Interviewer: The target is ribosome-binding factor A from Ruthia magnifica subsp. Calyptogena magnifica: MLEQTSYRVERISELIRRELTLLLKTTTKDPRLSGVMITDVLASRDLSSAKVFYTVTKEDRTVVEPILSKASGFFRSRLSKTLDLRHTPALGFIFDSASNTGARIEQLLSKL

The starting antibody Fv, numbered sequentially along each chain, is: VH: EVTLKESGPALVKPTQTLTLTCTFSGFSLTDYGWGVGWIRQPPGKALEWLANIKESGRKYYNPSLKNRLTISKDTSKNQVVLTMTNMDPVDTATYYCARLDDKILDVWGQGTMVTVSS VL: DIQMTQSPSSLSASVGDRVTITCLASEDIGAFLAWYQQKPGKAPKLLIYAAYELKSGVPSRFSGSGSGTDYTLTISSLQPEDFATYYCQQSYSNPWTFGGGTKVEIK

Co-folded model of the target and the binder:
């Protein structure tokens, strides 16, 4: 049921995705993160946590993962300032290996 | 389809209170992150933001007009109301309401022209 | 209050021209910037949000760029329907403020 009533969770997940994408484009100065793309966000039902799925186009994920993990508090702090949430979710960054293939195929198909 | 429509008087006398209603469809103020904003544009001039109200009931006012503005919502009627007191001829403008997608004014009403004149 | 200074205030251009419009914020607005198109007698229409993101249904000839205090709207190949007034707007802090507008006219 809670997954089925997840319109609020889906909406908040989308707003988190927009905000993190913007933060990666505008405030992140580490060049090793320049190829990081947020592919999806899945907030928990109680909004205590959010899974942030990402892919890489430049660096190995083993280089990127610890940097994102150390920056999670920074990103969470920025989210709490820009989103009007009573509880800002803790962020967990998860590499999205499936998206590298699927997103590439969709990109090629959209050009036809 | 998302639509918004402003309604209220076309003519208001100086010192009177203006009440504008935004009636909308295609979204609801029951869902997180949605809202309605009010913006005005004097003839031939730039846009000026007036106020926002979010689904949570949180309200934001332009500080230069804060003492004169009140914004409220009726979620069940899909309506937002803006009240502006002590109208003056300089307040003559087209008044718009727009859907607020978090921080984005993404769909606008057609606007309603309000003239303040004796 | 964050001042938004648009330039130029007006320009004349021909169909097919590349047009750039600039927007200068009085302080860093973190890409919390939108661009609107407004034709005479009509409501503004959102073109770009978050400085770079094209609103669905907006032609790809429109693009946004910039960061910090300096932002640009570019129309890569001006079309007859693009003659309008363009506004930037920041949503970084209260009050939200608009630029003074840039009128794009047929040459």
């Amino acid at each position: 049921m809670l997954e089925q009533t997840s319109y609020r969770v889906e909406r908040i997940s989308e707003l988190i995705r927009r905000e993190l994408t913007l933060l990666l484009k505008t405030t992140t100065k580490d060049p090793r993160l320049s190829g990081v793309m947020i592919t999806d966000v899945l907030a928990s039902r109680d909004l205590s946590s959010a899974k942030v799925f990402y892919t890489v186009t430049k660096e190995d994920r083993t280089v990127v993962e610890p940097i994102l993990s150390k920056a999670s508090g920074f990103f969470r702090s920025r989210l709490s300032k820009t989103l009007d949430l009573r509880h800002t979710p803790a962020l967990g960054f998860i590499f999205d290996s499936a998206s590298n293939t699927g997103a590439r195929i969709e990109q090629l198909l959209s050009k036809l | 389809e998302v639509t918004l429509k402003e309604s209220g008087p076309a003519l208001v006398k100086p010192t009177q209170t203006l009440t504008l209603t935004c009636t909308f469809s295609g979204f609801s103020l029951t869902d997180y992150g949605w809202g309605v904003g009010w913006i005005r544009q004097p003839p031939g001039k730039a846009l000026e933001w007036l106020a926002n109200i979010k689904e949570s009931g949180r309200k934001y006012y332009n500080p230069s007009l804060k003492n004169r503005l009140t914004i409220s919502k009726d979620t069940s009627k899909n309506q937002v109301v803006l009240t502006m007191t002590n109208m003056d001829p300089v307040d003559t403008a087209t008044y718009y309401c727009a859907r607020l997608d978090d921080k984005i004014l993404d769909v606008w009403g057609q606007g309603t022209m309000v003239t303040v004149s004796s | 209050d964050i001042q938004m200074t648009q330039s130029p205030s007006s320009l004349s251009a021909s169909v097919g021209d590349r047009v750039t419009i600039t927007c200068l914020a009085s302080e860093d607005i973190g890409a919390f910037l939108a661009w609107y198109q407004q034709k005479p007698g009509k409501a503004p229409k959102l073109l770009i949000y978050a400085a770079y993101e094209l609103k669905s249904g907006v032609p790809s000839r429109f693009s946004g760029s910039g960061s910090g205090t300096d932002y640009t709207l570019t129309i890569s190949s001006l079309q007859p329907e693009d003659f309008a007034t363009y506004y930037c707007q920041q949503s970084y802090s209260n009050p939200w403020t608009f630029g003074g507008g840039t009128k794009v006219e047929i040459k």

Designer: Every structure and binding outcome here is a computer prediction, with nothing measured.

Interviewer: What does VH G33E, in CDR-H1, do?

Designer: It gives a predicted loss against the start. VH Gly33 hydrogen-bonds through its backbone to target Arg11, and with glutamate the model cannot place the antibody reliably. An acid near arginine sounds attractive, but there may be too little room for it.

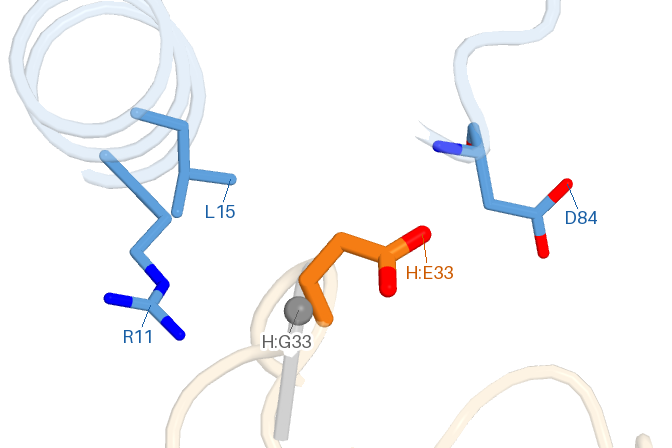
VH G33E is shown near target Arg11, Leu15 and Asp84, with the old side chain gray, the new one orange and target residues blue. Throughout, dashed lines are the polar contacts of just the one model drawn; the discussion ignores those that don't recur across predictions.

Interviewer: And VL G30E, in CDR-L1?

Designer: That is a predicted gain, and the variant becomes the running best. The glycine only brushes target Leu22 and Thr26, whereas glutamate forms a salt bridge with Arg78 on a target helix. The added charge pair probably accounts for the improvement.

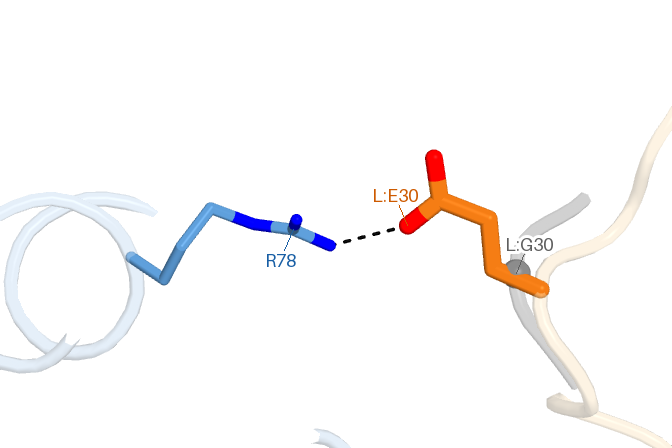
VL G30E is shown with target Arg78.

Interviewer: With VL Glu30 in place, how does VH K103T in CDR-H3 fare?

Designer: The predicted loss is large. VH Lys103 donates a hydrogen bond to the backbone of target Thr82, and the threonine variant has no dependable binding geometry. Threonine can donate hydrogen bonds too, but is probably too short to make this one.

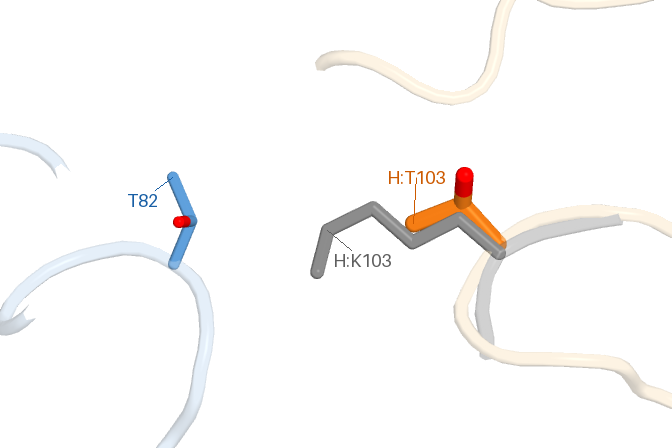
VH K103T is laid onto the earlier design's pose beside target Thr82.

Interviewer: What about VH Y32W, in CDR-H1?

Designer: It comes out as a predicted loss. The tyrosine rests against target Arg11, Ile12, Leu15 and Leu85 and hydrogen-bonds to the Leu83 backbone. Tryptophan keeps the hydrophobic neighbours and a backbone bond to Arg11, but shifts its packing from Arg11 to Arg8 and lacks the Leu83 bond. The larger ring may fit this patch less well.

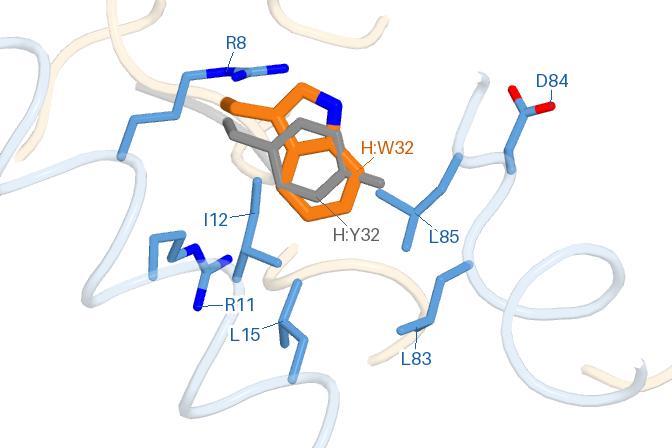
VH Y32W is shown among target Arg8, Arg11, Ile12, Leu15, Leu83 and Leu85.

Interviewer: Suppose VH D101E in CDR-H3 comes with VL Y52L in CDR-L2?

Designer: Together they bring a large predicted loss. In the running best, VH Asp101 forms salt bridges with target Arg11 and Arg18, while VL Tyr52 lies against target Lys25. The variant cannot be positioned with confidence. Glutamate's extra carbon might misplace the charge, but removing the aromatic ring could also be responsible.

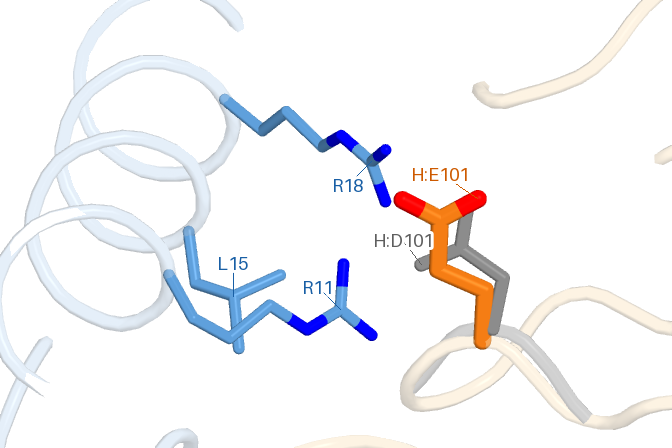
VH D101E is laid onto the earlier design's pose near target Arg11, Leu15 and Arg18.

Interviewer: How about VH D101W/K103Y?

Designer: Again the predicted loss is large. Aromatic rings replace both the acid that pairs with target Arg11 and Arg18 and the amine that reaches target Thr82, and no trustworthy complex emerges. These polar partners seem poorly served by bulky rings, though the two effects cannot be separated.

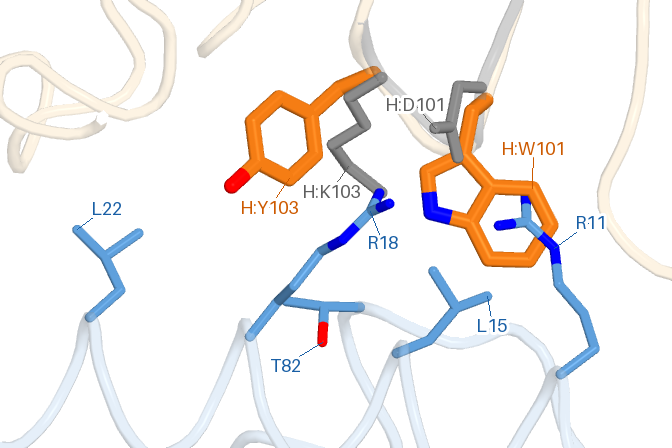
VH D101W/K103Y is laid onto the earlier design's pose with target Arg11, Leu15, Arg18, Leu22 and Thr82.

Interviewer: What happens with VH Y32F?

Designer: A predicted gain makes this the running best. Phenylalanine gives up the hydrogen bond to target Leu83, but keeps tyrosine's other contacts and adds packing against target Arg8 and Asp84. Meanwhile, VH Asp102 comes close to the like-charged target Glu19. I infer that this largely hydrophobic patch suits a plain ring well enough to outweigh both drawbacks.

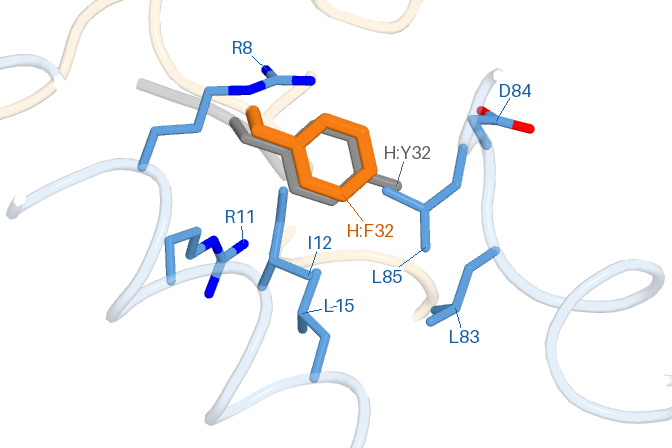
VH Y32F is shown among target Arg8, Arg11, Ile12, Leu15, Leu83, Asp84 and Leu85.

Interviewer: Keeping VH Phe32, what does VH K103F give?

Designer: It gives a large predicted loss. Phenylalanine's side chain cannot hydrogen-bond to the target Thr82 backbone, and the antibody's placement becomes uncertain. Since threonine also fares badly, the position appears to need lysine's combination of reach and a charged donor.

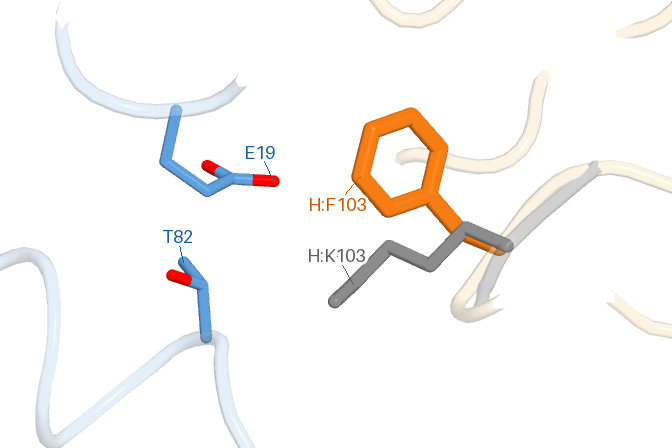
VH K103F is laid onto the earlier design's pose near target Glu19 and Thr82.

Interviewer: And VH D31T, in CDR-H1?

Designer: The prediction is about level, so the change is not kept. Aspartate leans on target Tyr7, whereas threonine leans on target Arg11. VH Phe32 loses its packing with that arginine, and VH Trp34 loses a hydrogen bond to target Tyr7. These exchanges may cancel, or may simply matter little.

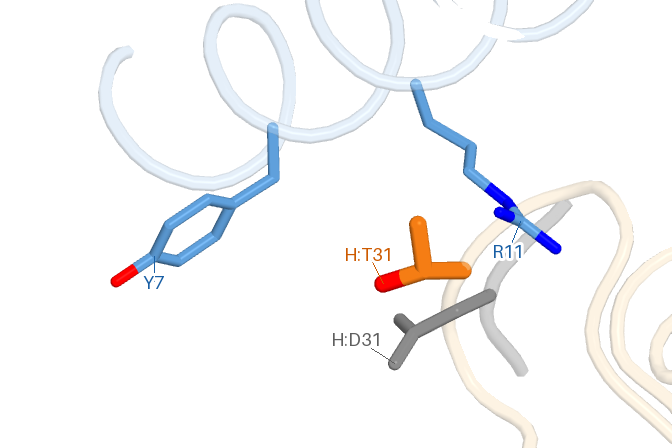
VH D31T is shown with target Tyr7 and Arg11.

Interviewer: What of VH D31G/G33A, in the same loop?

Designer: The pair yields a predicted gain, and both changes join the running best. VH Gly31 has no lasting target contact, so the aspartate's packing against target Tyr7 goes, as does the bond from VH Trp34 to Tyr7. VH Ala33 retains the backbone bond to target Arg11. The contacts don't explain the gain, and neither change can take the credit alone.

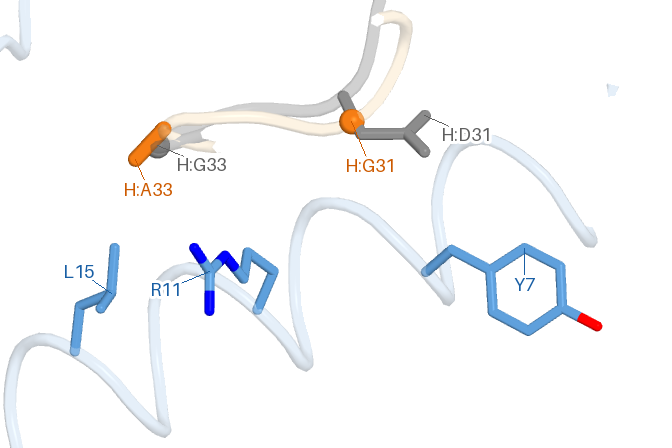
VH D31G/G33A is shown with target Tyr7, Arg11 and Leu15.

Interviewer: How does VH F32W do alongside VL F32T, in CDR-L1?

Designer: That variant suffers a large predicted loss. VH Trp32 still meets target Arg11, Ile12 and Leu85, but no longer Leu15 or Asp84. VL Phe32 sits against target Leu22, which the smaller threonine only grazes. Both sites lose packing, so both may contribute.

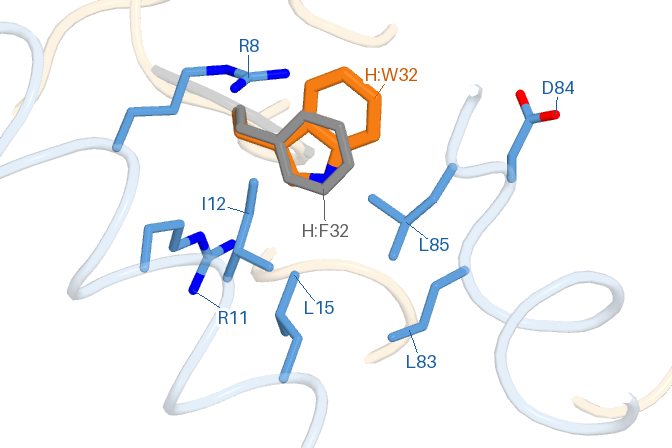
VH F32W is shown among target Arg11, Ile12, Leu15, Asp84 and Leu85.

Interviewer: And VH W34Y, in CDR-H1, with VL Y52D?

Designer: The result is a large predicted loss. VH Tyr34 lies against target Arg11 as tryptophan does. VL Asp52 replaces packing against target Lys25 with a salt bridge, and the VL Ala50 backbone gains a hydrogen bond to that lysine. However, VH Phe32 loses contact with target Asp84, and VL Ala31 with target Leu22. New polar bonds must compete with water and may not repay lost packing, though neither change is isolated.

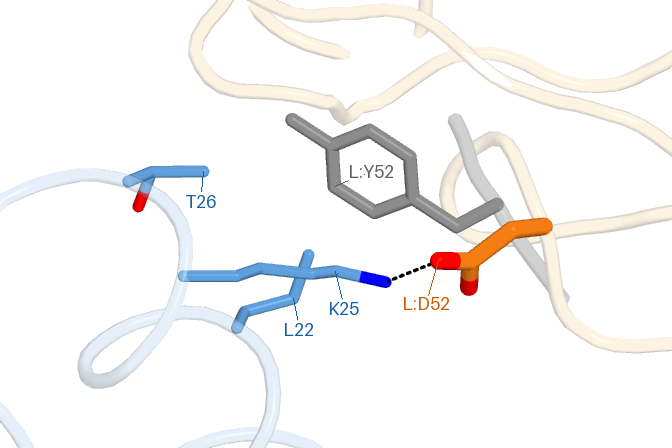
VL Y52D is shown with target Leu22, Lys25 and Thr26.

Interviewer: What does VL F32R do?

Designer: It produces a predicted gain and is carried forward. Arginine preserves the contact with target Leu22 and adds a salt bridge to target Glu19, while VH Asp102 is no longer close to that acid. Packing against Leu22 also passes from VL Ala31 to VL Ala50. On the other hand, the arginine approaches the positive target Arg78, and VL Glu53 loses its bridge to target Lys25. A long nonpolar stem with a positive tip plausibly suits a leucine and a glutamate one helical turn apart.

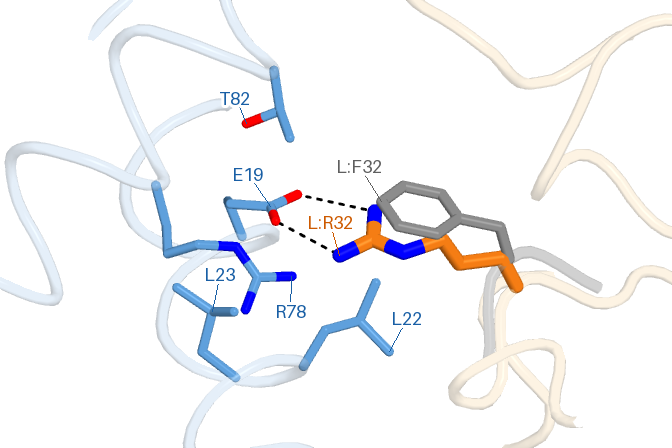
VL F32R is shown with target Glu19, Leu22, Leu23, Arg78 and Thr82.

Interviewer: How about VH R58H, in CDR-H2?

Designer: Predicted binding is essentially unchanged, and arginine stays. Its salt bridge to Asp84, in a target loop, becomes a hydrogen bond from histidine. That acid seems to accept either kind of polar partner.

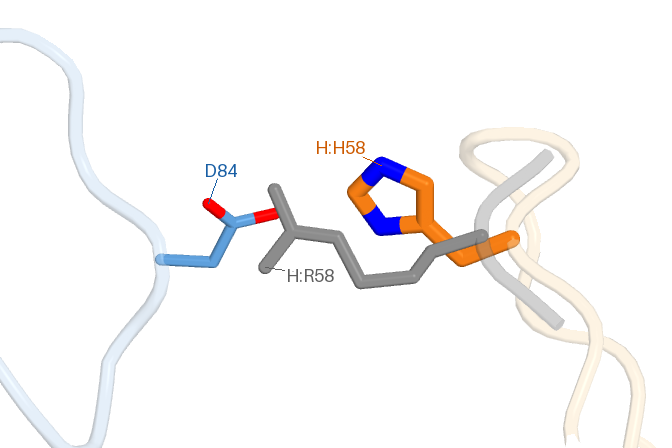
VH R58H is shown with target Asp84.

Interviewer: And VH A33G/R58K?

Designer: This is roughly a tie, so the running best stands. VH Gly33 makes the same backbone bond to target Arg11 as alanine, and VH Lys58 maintains the salt bridge to target Asp84. Both look like tolerated substitutes, although opposing effects could be hidden in the pair.

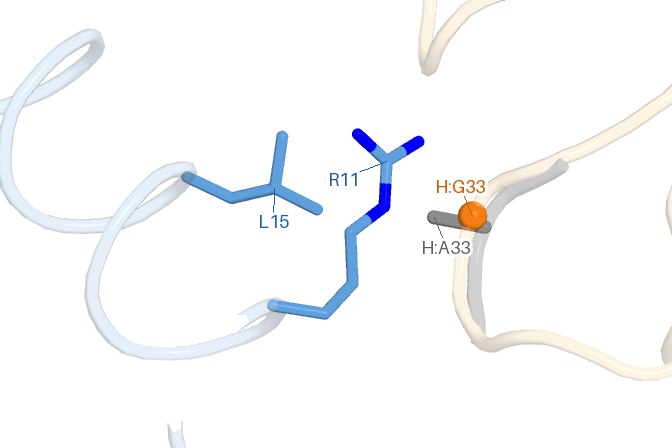
VH A33G is shown with target Arg11 and Leu15.

Interviewer: What comes of VH D102I, in CDR-H3?

Designer: A predicted loss follows. Aspartate touches target Leu15, and isoleucine extends that packing to Thr82 and Leu83. VL Glu53 regains its bridge to target Lys25, and VH Phe32 trades target Asp84 for Arg8. But VH Lys103 loses its bond to the target Thr82 backbone. Disturbing that neighbour may cost more than the added contacts return.

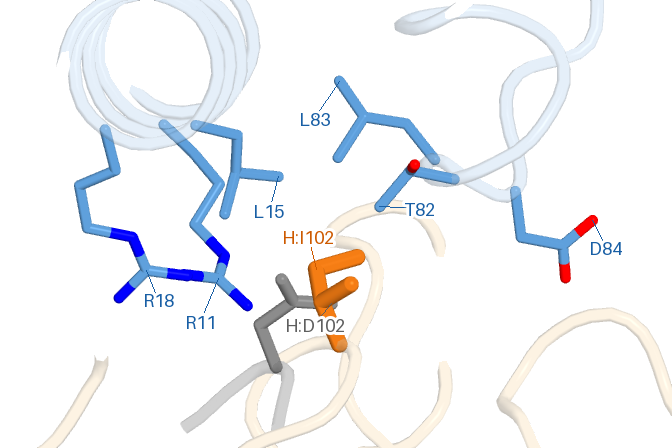
VH D102I is shown near target Leu15, Thr82 and Leu83.

Interviewer: How does VH F32K/S56N, spanning CDR-H1 and CDR-H2, fare?

Designer: It shows a large predicted loss. VH Lys32 only skims target Arg8 and Arg11, giving up phenylalanine's hydrophobic packing and backbone bond. VH Ser56 has no stable contact, and asparagine there scarcely reaches target Asp84. The bridge from VL Glu53 to target Lys25 returns. I suspect the lysine, a positive charge facing hydrophobic residues and arginines, but the pair doesn't prove it.

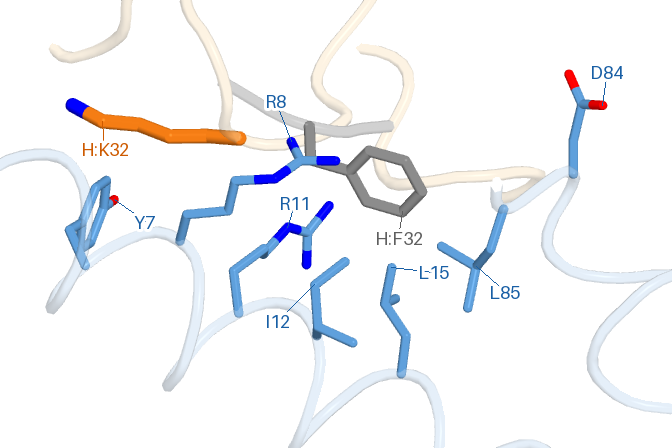
VH F32K is shown among target Arg8, Arg11, Ile12, Leu15, Asp84 and Leu85.

Interviewer: And VL R32D?

Designer: Reversing the charge causes a large predicted loss. Aspartate forfeits the bridge to target Glu19 and makes only glancing contact with target Leu22, which VL Ala50 also leaves. VH Lys103 switches from the target Thr82 backbone to a salt bridge with Glu19, and VL Glu53 pairs again with target Lys25. A short acid probably offers too little packing here and repels Glu19.

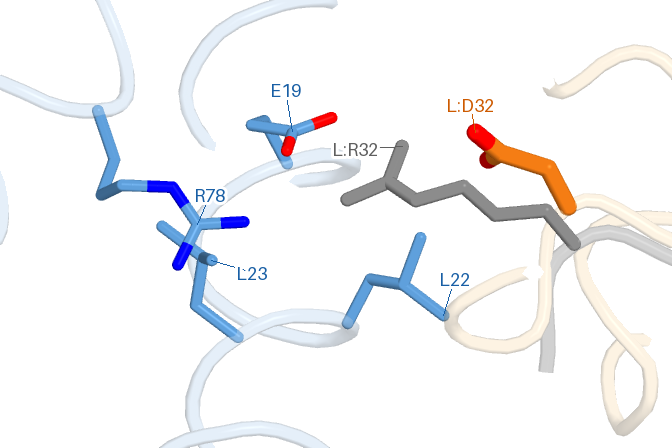
VL R32D is shown with target Glu19, Leu22, Leu23 and Arg78.

Interviewer: Which design is best overall?

Designer: The variant carrying VH D31G/Y32F/G33A and VL G30E/F32R, which has a large predicted gain over the start and a confidently modelled interface: VH: EVTLKESGPALVKPTQTLTLTCTFSGFSLTGFAWGVGWIRQPPGKALEWLANIKESGRKYYNPSLKNRLTISKDTSKNQVVLTMTNMDPVDTATYYCARLDDKILDVWGQGTMVTVSS VL: DIQMTQSPSSLSASVGDRVTITCLASEDIEARLAWYQQKPGKAPKLLIYAAYELKSGVPSRFSGSGSGTDYTLTISSLQPEDFATYYCQQSYSNPWTFGGGTKVEIK

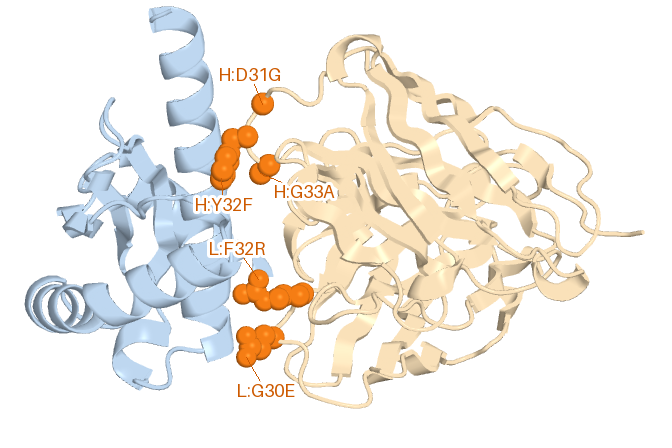
The whole final complex is shown with the target pale blue, the binder pale orange and the side chains that differ from the start as orange spheres.

Interviewer: So what does this target want from a binder?

Designer: The predictions favor phenylalanine at VH 32, against target Ile12, Leu15 and Leu85, over tyrosine or tryptophan. Beside it, VH 33 does best small, as alanine or glycine, with its backbone bonded to target Arg11. They also favor matched charges: glutamate at VL 30 for target Arg78, and arginine at VL 32 for target Glu19 and the nearby Leu22. Lysine is preferred at VH 103, reaching the target Thr82 backbone, while VH 58 can meet target Asp84 with arginine, histidine or apparently lysine.

VH Asp101, pairing with target Arg11 and Arg18, and the aromatic VH Trp34 and VL Tyr52 look worth keeping, though that evidence comes only from paired changes. The predictions argue against acids at VH 33 or VL 32, and against extra hydrophobic contact at VH 102 that comes at the expense of the neighbouring lysine's hydrogen bond.